The target is a minor capsid protein from Bacillales, possibly just one domain of it.

Target sequence: MVRPIPKQLLIHSVQYREYEQNERWGERWLDIVPVINVLVKPSTSLTVTATGEQVNSQSILFLDAKYSKPFVEMKEKSEVIFNGRTMKVNKVSPFYTFDGDLPHHYEVELI

Starting nanobody, numbered sequentially along the chain: EVQLQESGGGLVQAGGSLRLSCAASGRTSRIGAMGWFRQAPGKEREFVAEIFIIIGVTYYADSVKGRFTISRDNAKNTVYLQMNSLKPEDTAVYYCAALIQGPRPVTYWGQGTQVTVSS

Modelled complex:
């Protein structure tokens, strides 16, 4: 059985506002959902936004299937608020293991 | 796709040391973590150690903590398991495993390497 991300590392909570594009309303960001037991790790990697712009990522957010509540598949363009800073979800990477159909964890690139 | 190949197993006396290697090839940029599992005859496969790539954290089963060390060579996409103070209870086939970024891969395991610790 593959181990979850150690709970001792999942010390952060973030506020999450899911991006929604709707034919009737256009673009909007939904109400804040707190997401607990996550890890926000600072990052300086270069990345490319949805519009092709090259920027530095600010952080990688880790969500673990066992410990993070809710275990949400975040959407691109959504907002993540951490320590008073608002970051945008640029890329969501699910990671898989041999003993389940659902992701073991997500790695979420924030810009 | 990702391929995993274990090496470094063998026969060793109790109290001795071995170093296992797991080389990853193929689309290795999709690997998020690598680790080791082991299976003794008549027992279920059990977790030994794991290292998360970006976080850099290591995690060990209680039965090996303090004796085994997992490490990674980023340049070679290779993880190692340094096994010290080996006991007969450590006798097993050791398997390398990986957490792999989607879409869902077909292969998560290597073929295994035998470690035998004699009294």
């Amino acid at each position: 059985m593959v181990r979850p991300i150690p709970k001792q590392l999942l010390i952060h909570s973030v506020q999450y506002r899911e991006y929604e594009q709707n034919e009737r309303w256009g673009e909007r960001w939904l109400d804040i959902v707190p997401v607990i037991n996550v890890l926000v790790k600072p990052s300086t990697s270069l990345t490319v936004t949805a519009t092709g712009e090259q920027v530095n990522s600010q952080s990688i957010l880790f969500l673990d299937a066992k410990y993070s509540k809710p275990f949400v598949e975040m959407k691109e363009k959504s907002e993540v608020i951490f320590n008073g800073r608002t970051m945008k979800v640029n890329k969501v990477s699910p990671f898989y293991t041999f003993d389940g159909d659902l992701p073991h964890h997500y790695e979420v690139e924030l810009i | 796709e990702v391929q995993l190949q274990e090496s470094g197993g063998g026969l060793v006396q109790a109290g001795g040391s071995l170093r296992l290697s797991c080389a990853a090839s193929g689309r290795t940029s999709r690997i998020g973590a690598m680790g080791w599992f082991r299976q003794a005859p008549g027992k279920e496969r059990e977790f030994v150690a794991e290292i998360f790539i970006i976080i850099g954290v290591t995690y060990y089963a209680d039965s090996v903590k303090g004796r085994f060390t997992i490490s990674r060579d980023n340049a070679k996409n290779t993880v190692y398991l340094q096994m010290n103070s080996l006991k007969p209870e450590d006798t097993a086939v050791y398997y390398c495993a990986a957490l792999i970024q989607g879409p869902r891969p077909v292969t998560y395991w290597g073929q295994g390497t035998q470690v035998t610790v004699s009294s």

All the structures and outcomes here come from model predictions, and none has been measured in an experiment.

The first mutant is A33N+I55L. In the starting binder, Ala33 of CDR1 makes no lasting contact with the target, while Ile55 of CDR2 rests against the target's Ile5, Leu39 and Phe62. The pair ranks better and becomes the reference. Asn33 hydrogen-bonds to the backbone of target Tyr96, and Leu55 keeps Ile5 and Phe62 but lets go of Leu39. Elsewhere, the backbone of binder Ile54 gains a hydrogen bond to target Lys41, and binder Gln101 reaches Tyr96. An amide satisfying a target backbone group is a plausible benefit, though this mutant cannot separate the two replacements.

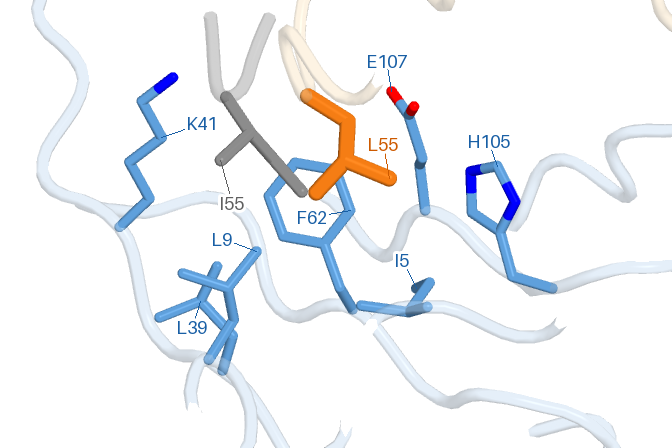
I55L among target residues including Ile5, Leu39 and Phe62, with the old side chain in gray, the new one in orange and the target's residues in blue. Here and below, any dashes link polar atoms that lie close in one sampled model; some don't hold up in repeat predictions, and the text doesn't count them.

Next is I54V in CDR2, where the isoleucine uses its backbone to bond to target Lys41. Predicted affinity is essentially unchanged, so the reference keeps Ile54. Valine makes the same hydrogen bond. Since the interaction belongs to the main chain, trimming a carbon from the side chain probably costs little.

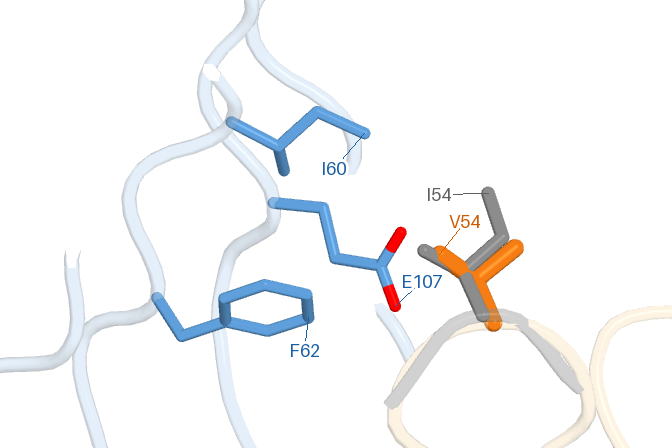
I54V beside target Ile60, Phe62 and Glu107.

Y59K replaces a CDR2 tyrosine that lies against target Arg3 and Pro4 and hydrogen-bonds to their backbone and to His104. This mutant is expected to be a much weaker binder and is dropped. Lys59 retains only the contact with Arg3. A flexible chain seems a poor substitute for a rigid ring that both packs and positions a hydroxyl, and a positive charge next to arginine may add to the cost.

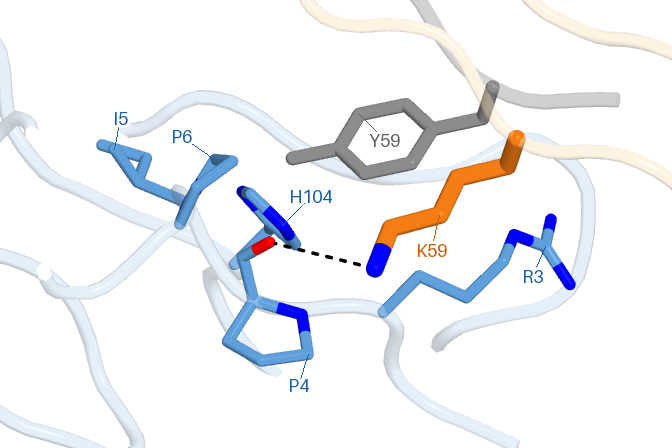
Y59K with target Arg3, Pro4, Ile5, Pro6 and His104.

M34N changes a CDR1 methionine that only grazes target Phe98. The calculation favors it, and Asn34 joins the reference. The asparagine is just as marginal a partner for Phe98, so the contacts do not explain the gain. Position 34 usually points into the core of a nanobody, which makes an indirect effect on the loop conceivable.

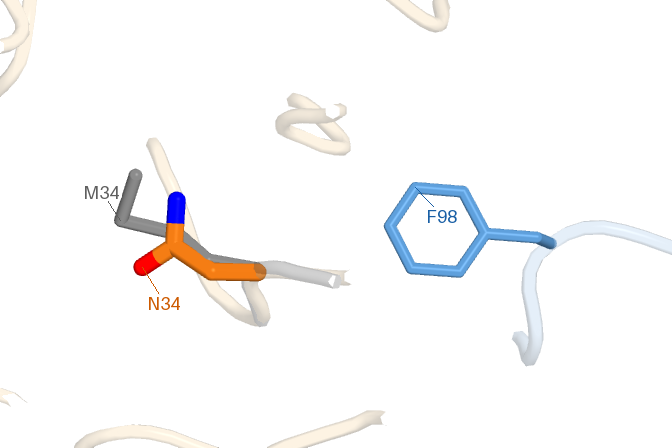
M34N near target Phe98.

In CDR3, L99K replaces a leucine that sits against target Tyr96 and Phe98. Predicted affinity is higher, and this replacement is carried forward with the earlier ones. Lys99 touches the same aromatic residues. Around it, binder Asn33 now meets Phe98, Gly102 makes a main-chain hydrogen bond with target Pro94, and binder Pro103 settles against that proline. Lysine's long hydrocarbon stem can lie along a ring while its charge stays solvated, and the added contacts suggest that CDR3 seats better as a result.

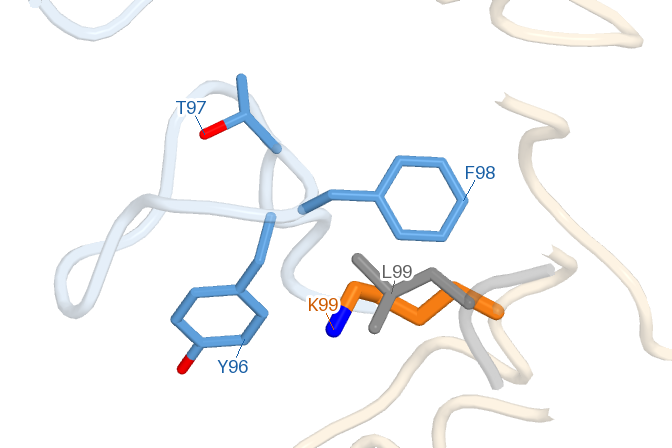
L99K with target Tyr96, Thr97 and Phe98.

Y59V returns to the tyrosine that engages target Arg3, Pro4 and His104. It ranks worse than the reference, and Tyr59 stays. Valine touches only Arg3, the hydrogen bonds disappear, and binder Phe52 loses its contact with target Tyr96. A neutral side chain gives up the same interactions that lysine does, so the missing ring and hydroxyl are the likely common cause.

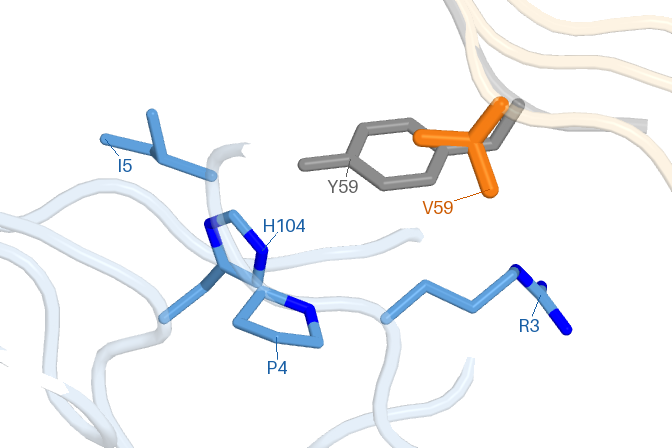
Y59V with target Arg3, Pro4, Ile5 and His104.

L55I restores the starting residue in place of the leucine, which contacts target Ile5 and Phe62. The calculation has no real preference, and Leu55 is retained. Isoleucine regains Leu39 while holding the other contacts, so this hydrophobic patch appears to accept either isomer. That also points to Asn33 as the likelier source of the first mutant's gain, although the background has changed since then.

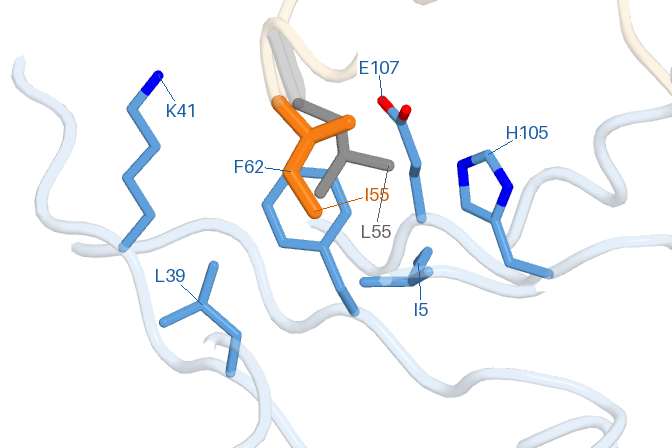
L55I with target residues including Ile5, Leu39 and Phe62.

L55Y puts an aromatic ring where the same leucine meets target Ile5 and Phe62. Predicted affinity is far lower, and the reference stands. Tyr55 keeps both partners and adds target His105, but the hydrogen bond from the backbone of binder Ile54 to Lys41 is lost. The larger side chain may shift the tip of CDR2 out of position.

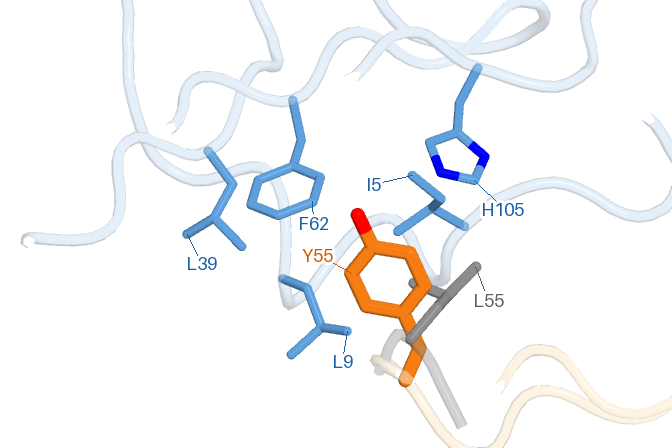
L55Y with target Ile5, Leu9, Leu39, Phe62 and His105, the old binder laid onto the new pose.

With L55F, the leucine against target Ile5 and Phe62 becomes a ring without a hydroxyl. This is strongly disfavored by the calculation and is not kept. Phe55 reaches target Leu9 and Leu39 as well as the original partners, yet the Lys41 hydrogen bond goes again, and binder Tyr59 comes away from Pro4. Since both aromatics fare badly, bulk or shape is a better explanation than tyrosine's polarity. Touching more of the target need not help if neighboring interactions pay for it.

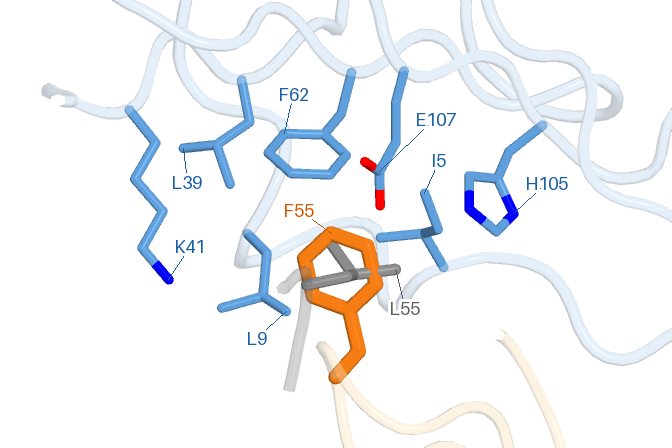
L55F with target residues including Ile5, Leu9, Leu39 and Phe62.

V57Y+G102W alters two loops. Val57 in CDR2 rests on target Pro6, and Gly102 in CDR3 pairs its backbone with that of target Pro94. The mutant ranks far worse, so neither replacement is adopted. Tyr57 still touches Pro6, whereas Trp102 lies against target Lys91 and lacks the Pro94 bond. Binder Phe52 also loses Phe95 and Tyr96, and Ile54 loses Lys41. The added bulk seems to unsettle the interface widely, but either ring could be responsible.

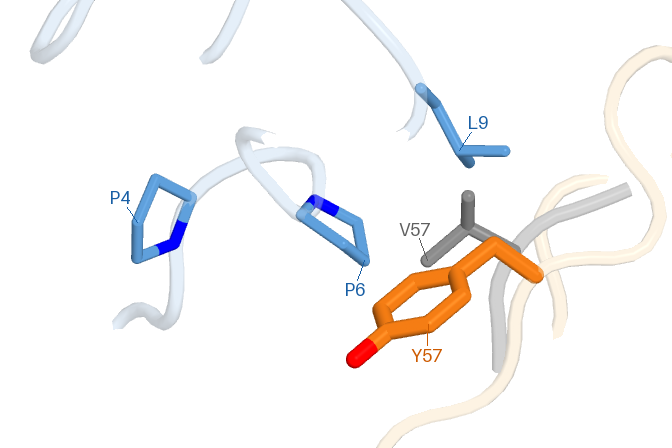
V57Y with target Pro4, Pro6 and Leu9.

Y59R+G102T changes both the tyrosine bonded to target Arg3, Pro4 and His104 and the glycine bonded to Pro94. A much weaker binder is predicted, and the reference is unchanged. Arg59 forms a salt bridge with target Asp99 and touches Val2, Arg3 and Thr97, while Thr102 meets Ser93. Binder Leu55 and Val57 pick up Leu39 and Ile5, respectively. Against that, the hydrogen bonds of Tyr59, Gly102 and Ile54 all go, as does the contact of binder Pro103 with Pro94. The new ion pair apparently cannot offset those losses.

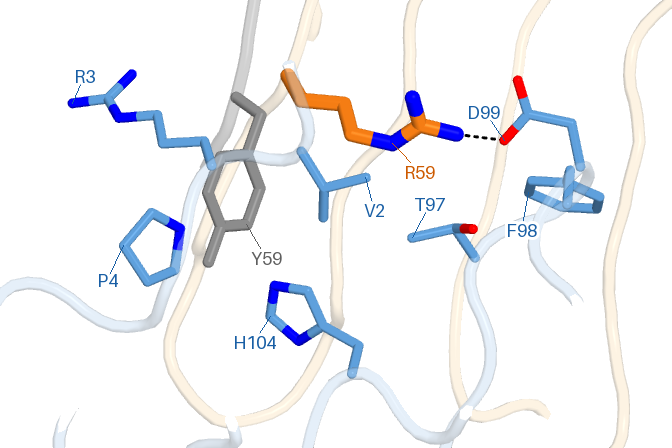
Y59R with target residues including Val2, Arg3, Thr97 and Asp99.

N33A+F52G shortens two side chains. Asn33 bonds to the backbone of target Tyr96 and touches Phe98, and Phe52 of CDR2 nestles among target Phe95, Tyr96, Thr97, His104 and His105. Predicted affinity falls sharply, and both original residues stay. Ala33 merely brushes Tyr96 and Phe98, and Gly52 has no persistent partner. Binder Lys99 gains Thr97, but the hydrogen bonds to target Lys41, His104 and Pro94 are lost. Removing a central ring probably leaves a gap that loosens the surrounding contacts, though its share cannot be separated from that of Asn33.

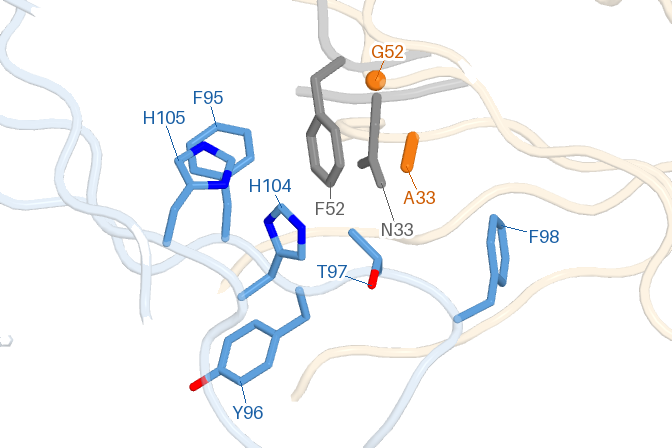
F52G and N33A with target Phe95, Tyr96, Thr97, Phe98, His104 and His105.

T107S removes a methyl group from a CDR3 threonine that touches target Phe98. It ranks about level with the reference, which keeps Thr107. Serine maintains the contact, suggesting that the methyl contributes little.

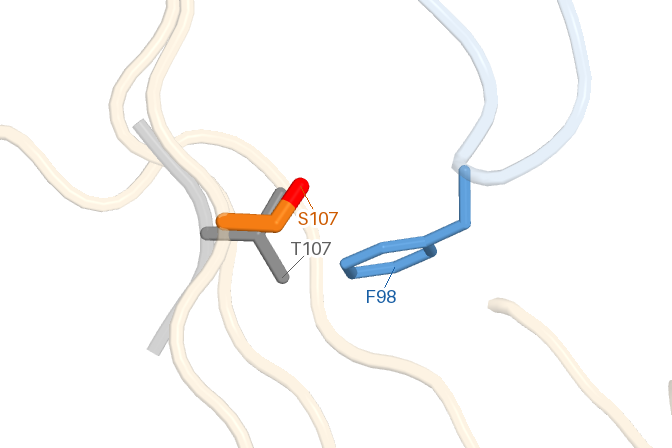
T107S beside target Phe98.

In Y59E+G102L, the residues replaced are again the tyrosine at target Arg3, Pro4 and His104 and the glycine at Pro94. The calculation disfavors the pair heavily, and it is set aside. Glu59 touches Arg3 and forms a salt bridge with it, but reproduces none of tyrosine's other interactions. Leu102 meets target Ser93 in place of the Pro94 bond, and binder Pro103 leaves Pro94. Complementary charge does not rescue this combination, and damage at both sites may contribute.

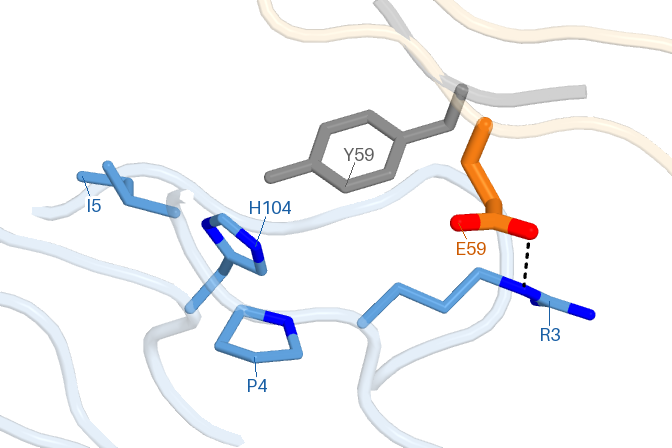
Y59E with target Arg3, Pro4, Ile5 and His104.

L55P introduces proline where leucine contacts target Ile5 and Phe62. The mutant is expected to bind far more weakly, so Leu55 remains. Pro55 touches only Phe62, and the neighboring Ile54 loses its bond to Lys41. Proline has a shorter reach and restricts the backbone, which may distort the loop. Every disfavored replacement at position 55 loses that same bond, while the tolerated isoleucine preserves it.

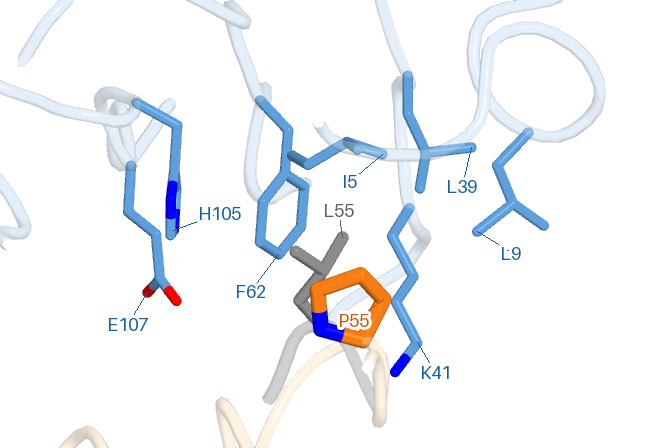
L55P with target residues including Ile5, Lys41 and Phe62.

I54Y+G102A replaces two residues that bind through their main chains, Ile54 to target Lys41 and Gly102 to target Pro94. It ranks worse and is not carried forward. Tyr54 preserves the Lys41 bond, but Ala102 has no stable contact, and binder Pro103 slips off Pro94. Even a methyl group may disturb a turn that relies on glycine's conformational freedom. This fits the loss of the Pro94 bond with every residue tried at 102, although that position is never changed alone.

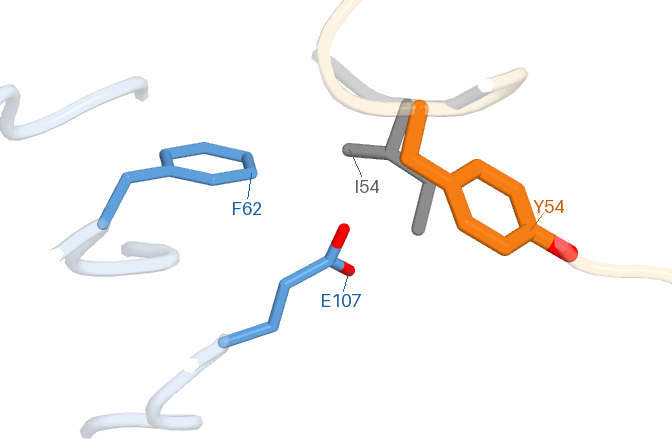
I54Y beside target Phe62 and Glu107.

The best design overall is A33N+M34N+I55L+L99K, which ranks far better than the starting nanobody and has a confidently predicted interface.

Final sequence: EVQLQESGGGLVQAGGSLRLSCAASGRTSRIGNNGWFRQAPGKEREFVAEIFIILGVTYYADSVKGRFTISRDNAKNTVYLQMNSLKPEDTAVYYCAAKIQGPRPVTYWGQGTQVTVSS

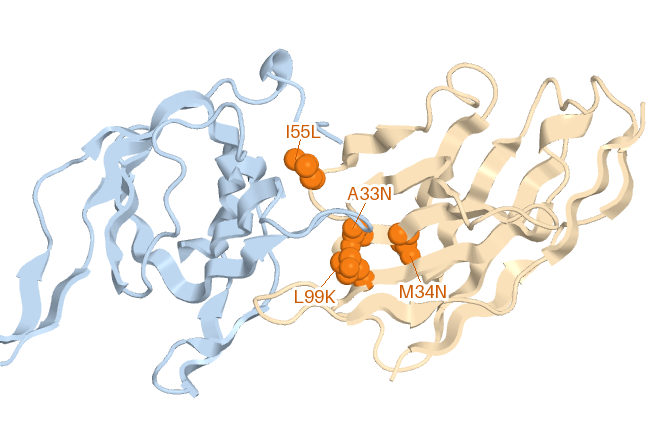
The whole final complex, with the target in pale blue, the binder in pale orange and the side chains that differ from the start as orange spheres.

The predictions favor a binder that covers the target's stretch from Pro94 to Phe98 with both packing and hydrogen bonds to the backbone. In the best design, Phe52 supplies a central aromatic ring, Asn33 and Gln101 offer amides to the Tyr96 backbone, and Lys99, preferred over leucine, lies against Tyr96 and Phe98. Gly102 and Pro103 hold the Pro94 end. Binder Phe37 and Glu50 also touch Phe98, and Glu50 forms a salt bridge with target Arg3, though neither is varied here. Asn34 is favored for reasons the contacts leave open.

On the target's N-terminal segment, the calculation prefers tyrosine at binder position 59, linking Arg3 and Pro4 with His104. Against target Ile5 and Phe62, it favors leucine or isoleucine at 55, with the backbone of 54 left in reach of Lys41. Valine at 54 and serine at 107 are tolerated. The choices to avoid, as modelled, are aromatics or proline at 55, small or charged substitutes for Tyr59 and, on the less direct evidence of paired replacements, stripping Phe52 and Asn33 or adding a side chain at Gly102.